The target is a VapC family toxin of a type II toxin-antitoxin system, from the Microgenomates group.

Target sequence: MGETKVIIDSNVFVAVFLLEDSLHGQATQLVSQLKRQGAIFYAINLVLQESATVLSMRKGMTSARTFYAAVHDFVDQMIPFDERIEKESWNIFLSQTKKGTSFVDCAILASVHHYTIDKIASFDRFYPKEYLVPVVQ

Starting binder sequence: DEARRRENERRFRAMLPRLLRFIADFIRRNGITDPEEQADVTATFLNVGVMLFLGQFDAEDARARQ

Here is the predicted structure of the unmutated complex.
């Protein structure tokens, strides 16, 4: 039996690393429970880049540097945004009919398919419910 | 259970000096002189450390039982 593979979205990283974020408690609890269960944490590099940018904009470069220093201990497997993932990400993105879908969300879905990821840790309702890790209110 | 929680707290306390040294070195390397910024950095690393290290100890214990 293999460990559960969980890909982490930027809104979870931001909530964990920004103490005043309204989702901080929920994100911390979610990540802690997954770690205790032995989940293997995946992240696509676009998510790290997005998370660092959001932290720099909301709190400043010290926050972004703190995130960057800690994130590689956080993530077990980094997924590169390569040509294969990019192609599928564009196919998913361009097939969307609702406005407001982010390209990075589509890249997470492409990564789920290519790396046989079991779950997505995210507060975004874009993702199919069967992939989402349950969040305790 | 309570016995496991106490063991994990002991393990965390044993590695805490190393974490605190890492935080101090990070603050120095990045030239962080503002006390509020120093406090934010310290709180963030400590919170992440608690989250990751305690979870890792539980996962290691579960694997050892297999």
């Amino acid at each position: 039996m293999g460990e559960t593979k969980v890909i982490i979205d930027s809104n979870v990283f931001v909530a964990v690393f920004l103490l005043e974020d309204s989702l901080h408690g929920q994100a911390t609890q979610l990540v802690s429970q997954l770690k205790r269960q032995g989940a293997i944490f995946y992240a696509i590099n676009l998510v790290l880049q997005e998370s660092a940018t959001v932290l720099s904009m909301r709190k400043g470069m010290t926050s972004a540097r703190t995130f960057y220093a800690a994130v590689h201990d956080f993530v077990d497997q980094m997924i590169p945004f390569d040509e294969r993932i990019e192609k599928e990400s564009w196919n998913i993105f361009l097939s969307q009919t609702k406005k407001g879908t982010s390209f990075v969300d589509c890249a997470i879905l492409a990564s789920v398919h290519h790396y046989t990821i079991d779950k997505i840790a995210s507060f975004d309702r874009f993702y199919p419910k069967e992939y989402l890790v349950p969040v305790v209110q | 259970d309570e016995a496991r929680r106490r063991e994990n707290e002991r393990r965390f306390r044993a590695m805490l000096p190393r974490l605190l040294r890492f935080i101090a070195d990070f603050i120095r390397r990045n030239g962080i002189t503002d006390p509020e910024e120093q406090a934010d950095v310290t709180a963030t690393f400590l919170n992440v450390g608690v989250m990751l290290f305690l979870g890792q100890f539980d996962a290691e214990d579960a694997r050892a039982r297999q």

All structures and binding outcomes described here are computed predictions, not measurements.

## Round 1: N30V

N30, on the binder's first helix, only grazed the target's R65. With N30V, the binder was predicted to perform about like its parent, the best design so far, so the starting sequence stayed in that role.

Valine also just grazed R65, and the binder's E37 lost its packing against target T62. Position 30 probably lay too near the edge of the interface for a nonpolar side chain to bury much surface.

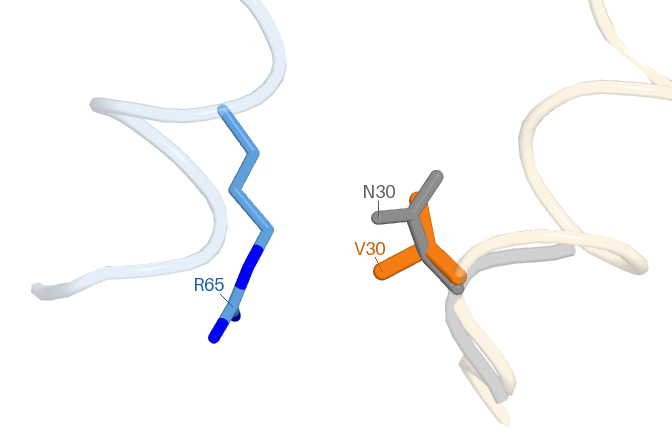
N30V beside target R65, with the old side chain in gray, the new one in orange and the target residue in blue. Here and below, any dashes link polar atoms that lie close in one sampled model; only those that persist from model to model count as bonds in the text.

## Round 2: F45A

The binder's F45, on the second helix, rested against target T66, A69 and A70. Following F45A, the complex was predicted to be far less stable, and the swap was dropped.

The variant could not be placed reliably on the target. Cutting the side chain to a methyl group probably removed a broad nonpolar cover for those small target residues.

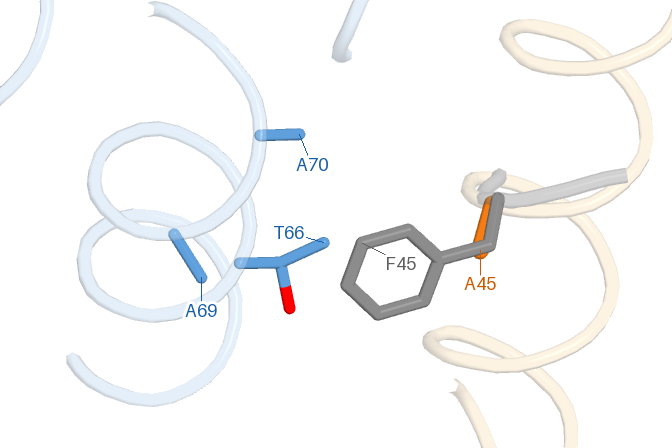
F45A with target T66, A69 and A70.

## Round 3: T44L

T44, next door on the binder's second helix, sat against target F17 and T66. T44L was likely a setback for predicted binding, so the parent kept threonine.

No trustworthy binding arrangement emerged, leaving leucine's contacts unknown. Leucine is more hydrophobic than threonine but also longer, and the site may have lacked room for it.

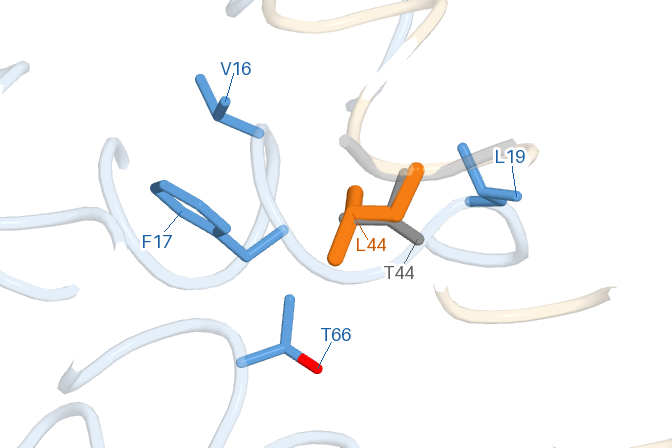
T44L with target V16, F17, L19 and T66.

## Round 4: V48E

One helical turn along, the binder's V48 touched the ring of target F17. What V48E did, basically, was reduce predicted binding, and valine stayed.

The variant's position on the target was uncertain. A plausible reason is that glutamate pays heavily to shed its water, and a nonpolar neighbour such as F17 offers little in return.

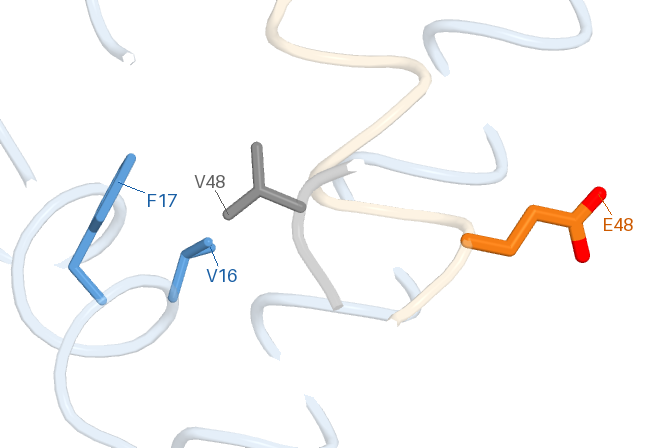
V48E, laid onto the parent's pose, with target V16 and F17.

## Round 5: Q56R

Q56, farther along the binder's second helix, brushed target K35. With Q56R, the binder was expected to hold the target much as before, and the parent was unchanged.

Arginine made no lasting contact with the target. Its flexible side chain could presumably turn toward solvent and avoid the like charge of K35.

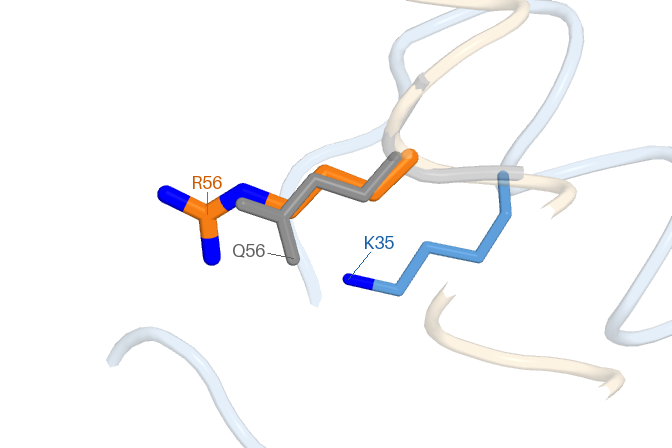
Q56R with target K35.

## Round 6: F45R

F45R put arginine in place of the binder ring that covered target T66, A69 and A70. The variant was predicted to underperform the parent and was set aside.

As with alanine, no dependable bound structure was found. Arginine is large but charged and flexible, so bulk alone apparently could not stand in for a flat, nonpolar ring.

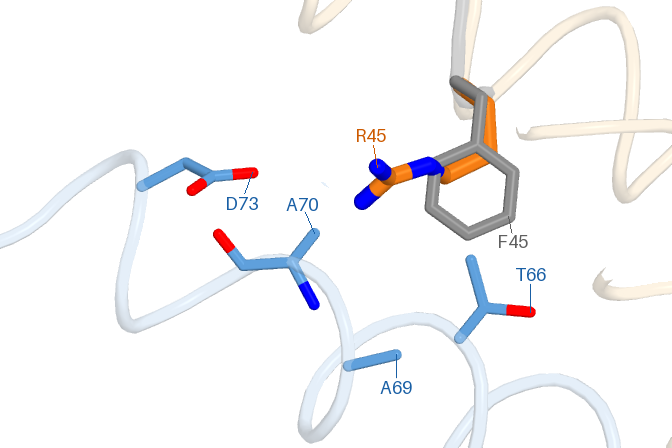
F45R with target T66, A69, A70 and D73.

## Round 7: E37H

Near the start of the second helix, the binder's E37 lay against target T62 and hydrogen-bonded to it. Following E37H, the modelled complex was far less stable, so glutamate was retained.

The variant had no well-defined placement. Histidine can form hydrogen bonds too, but its stiff, mostly neutral ring may not have reproduced the geometry or charge that glutamate offered here.

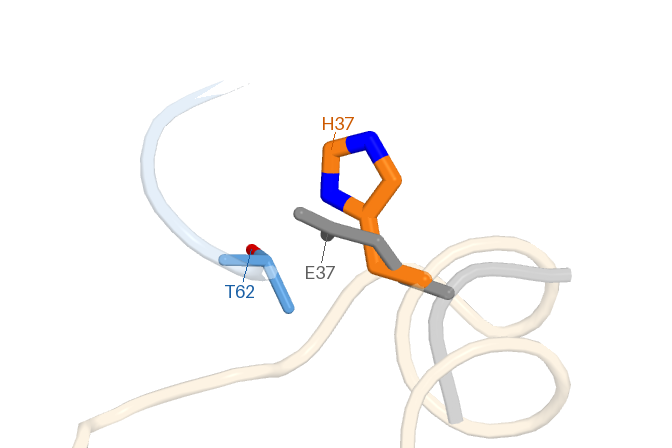
E37H with target T62.

## Round 8: N47H

N47, on the binder's second helix, made only glancing contact with target V16, H24 and T28. N47H was likely an improvement in predicted binding, and the variant became the parent.

H47 settled against target L19, H24 and T28 and hydrogen-bonded to H24 and T28, although the binder's M51 lost contact with target S32. The ring probably filled space that asparagine had left open while still offering polar atoms, a good match for a partly polar, partly greasy patch.

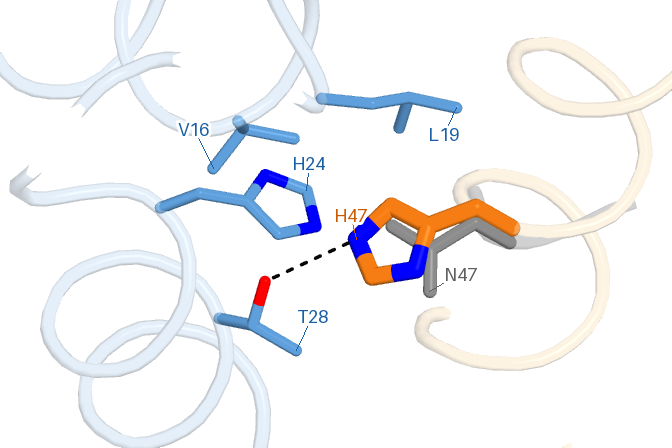
N47H with target V16, L19, H24 and T28.

## Round 9: G49F

The binder's G49, also on the second helix, had no persistent contact with the target. What G49F did was greatly boost predicted binding, and it joined N47H in the parent.

The new ring lay against target A70 and D73. Elsewhere, binder V48 reached target F74, binder M51 regained target S32, and binder D40 came near the like-charged target E20. The ring probably covered unused surface, and replacing glycine may also have steadied the helix; this swap could not separate the two effects.

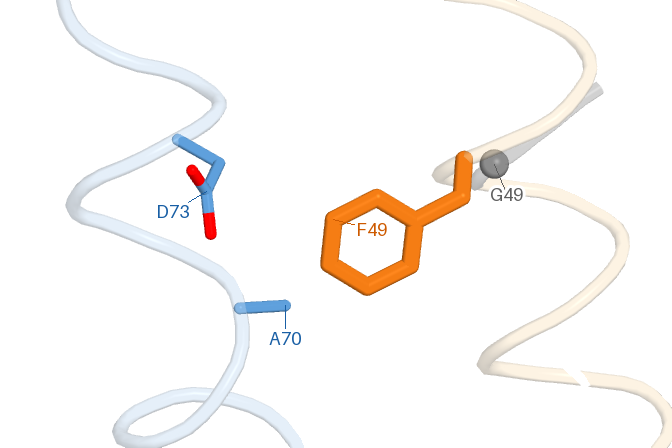
G49F with target A70 and D73.

## Round 10: M51L

M51, on the parent's second helix, nestled among target T28, V31, S32 and F74. With M51L, the binder was expected to bind less avidly, so methionine stayed.

Leucine kept T28, V31 and S32 but missed F74. Binder V48 also lost F74, binder I32 in the loop left target T62, and D40 moved away from target E20. Methionine's longer, unbranched chain probably reached where leucine could not.

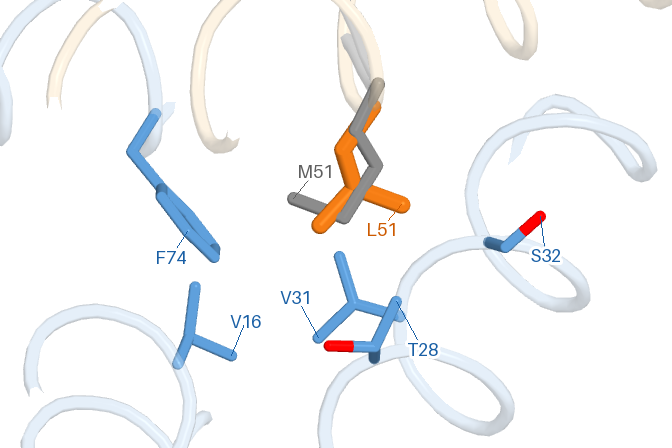
M51L with target V16, T28, V31, S32 and F74.

## Round 11: Q56S

Q56S shortened the binder glutamine that still only skimmed target K35. For predicted binding it was likely a wash, and it was not carried forward.

Serine skimmed K35 as well, and binder A59 gained a backbone-to-backbone hydrogen bond with target R36, to no evident benefit. Since both arginine and serine were tolerated, this side chain seemed to contribute little.

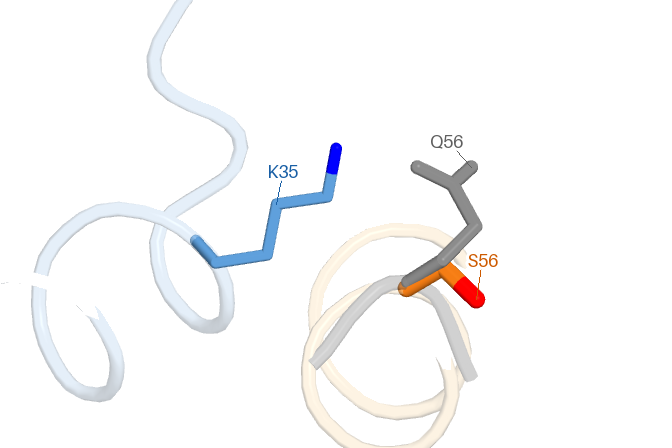
Q56S with target K35.

## Round 12: L52R

L52, on the binder's second helix, leaned on target K35 and F74. When L52R was assessed, the binder fell far short of the parent in predicted binding, and leucine was kept.

Arginine touched target K35 and D73, hydrogen-bonded to the D73 backbone and formed a salt bridge with target D76. However, it gave up F74 and brought positive charge close to K35, while binder F49 lost target A70 and D73. The new polar contacts apparently could not repay the repulsion and lost packing.

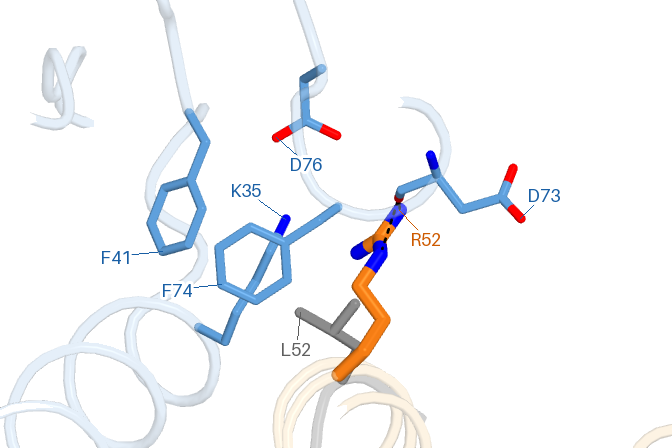
L52R with target K35, F41, D73, F74 and D76.

## Round 13: T44M

The binder's T44 was still seated against target F17 and T66. Following T44M, the complex was predicted to be less stable, and the parent stood.

Methionine touched the same residues, but binder I32 lost target T62. Binder D40 lost its salt bridge to target K59 and also drew away from E20. Both leucine and methionine had now fared worse than threonine, suggesting that a longer side chain here pushed neighbouring contacts apart.

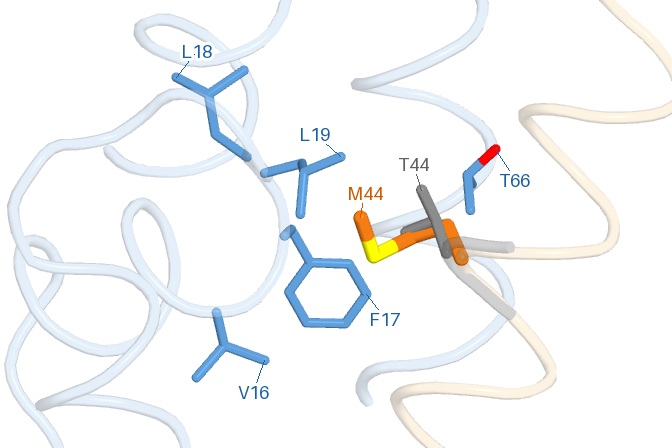
T44M with target V16, F17, L18, L19 and T66.

## Round 14: F45Y

F45Y added a hydroxyl to the binder ring lying over target T66, A69 and A70. It was likely a large setback for predicted binding and was discarded.

Tyrosine hydrogen-bonded to target D73 and kept A70, but left T66 and A69. Binder I32 and V48 lost target T62 and F74 respectively, although binder H47 recovered a lapsed hydrogen bond to target H24 and binder M51 touched target V16. Satisfying the hydroxyl may have pulled the ring from its seat. Together with alanine and arginine, this pointed to a need for both phenylalanine's shape and its nonpolar character.

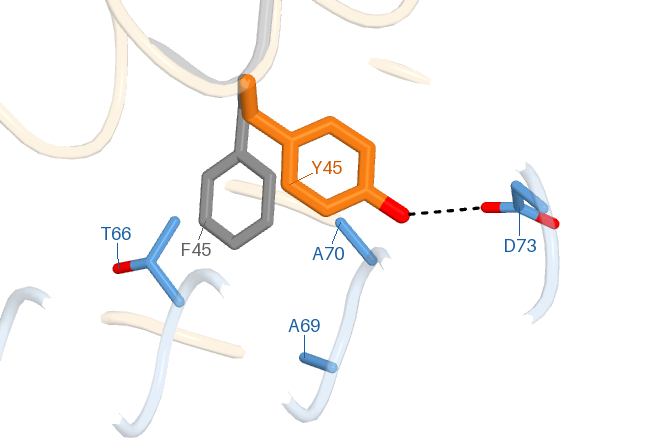
F45Y with target T66, A69, A70 and D73.

## Round 15: N8R

N8, early in the binder's first helix, made no sustained contact with the target. Basically, N8R boosted predicted binding, and it was added to the parent.

Arginine did not engage the target either, though binder Q56 now sat more closely against target K35. The contacts do not explain the gain. Arginine favors helices more than asparagine does, so a steadier first helix is one possibility.

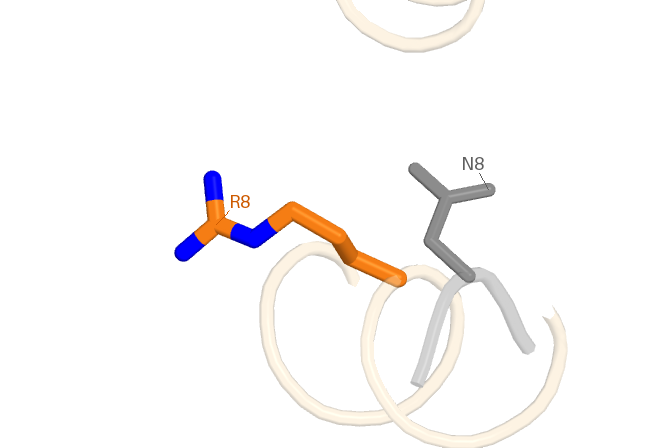
N8R, with no target residue close enough to be drawn.

## Round 16: D58W

D58, late in the binder's second helix, lay against target R36. With D58W, the binder was expected to grip the target less avidly, and aspartate remained.

Tryptophan also touched R36, but binder M51 lost target S32 and binder Q56 lost its packing against target K35. The bulky ring may have displaced this end of the helix, and it removed a negative charge that probably suited these basic neighbours.

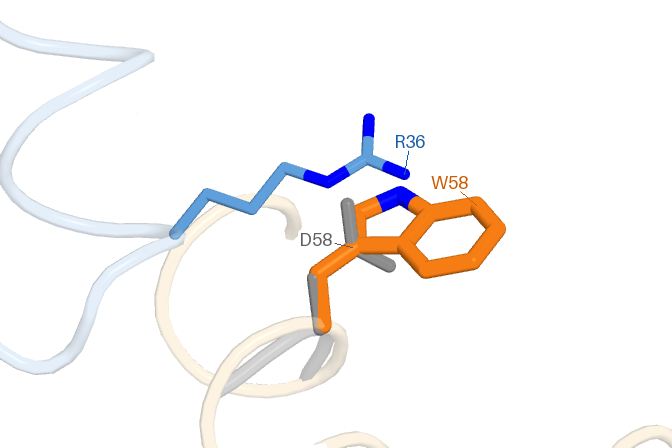
D58W with target R36.

## The resulting design

The best design carried N8R+N47H+G49F. It was predicted to bind far better than the starting binder, with a confidently modelled interface.

Final binder sequence: DEARRRERERRFRAMLPRLLRFIADFIRRNGITDPEEQADVTATFLHVFVMLFLGQFDAEDARARQ

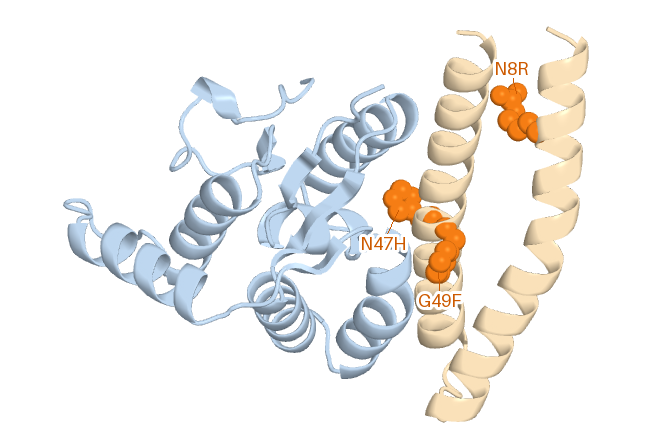
The whole final complex, with the target in pale blue, the binder in pale orange and the side chains that differ from the start as orange spheres.

## What this target wants

The predictions favored a largely nonpolar face on the binder's second helix. They preferred phenylalanine at 45, over target T66, A69 and A70, and another at 49, against target A70 and D73. Binder V48, M51 and L52 supplied hydrophobic side chains around target F74, with methionine preferred to leucine at 51.

Around that core, they favored well-fitted polar residues on the binder: histidine at 47 for target H24 and T28, glutamate at 37 for target T62, compact threonine at 44 and aspartate at 58. Arginine at 8 helped without touching the target, while positions 30 and 56 were indifferent to the swaps tried. Binder F26, I32, D40 and A59 also made contacts but were never varied.

The predictions argued against charge at 48 or 52, longer side chains at 44, histidine at 37, tryptophan at 58, and shrinking F45 or making it more polar. They also disfavored new hydrogen bonds or salt bridges that came at the expense of core packing.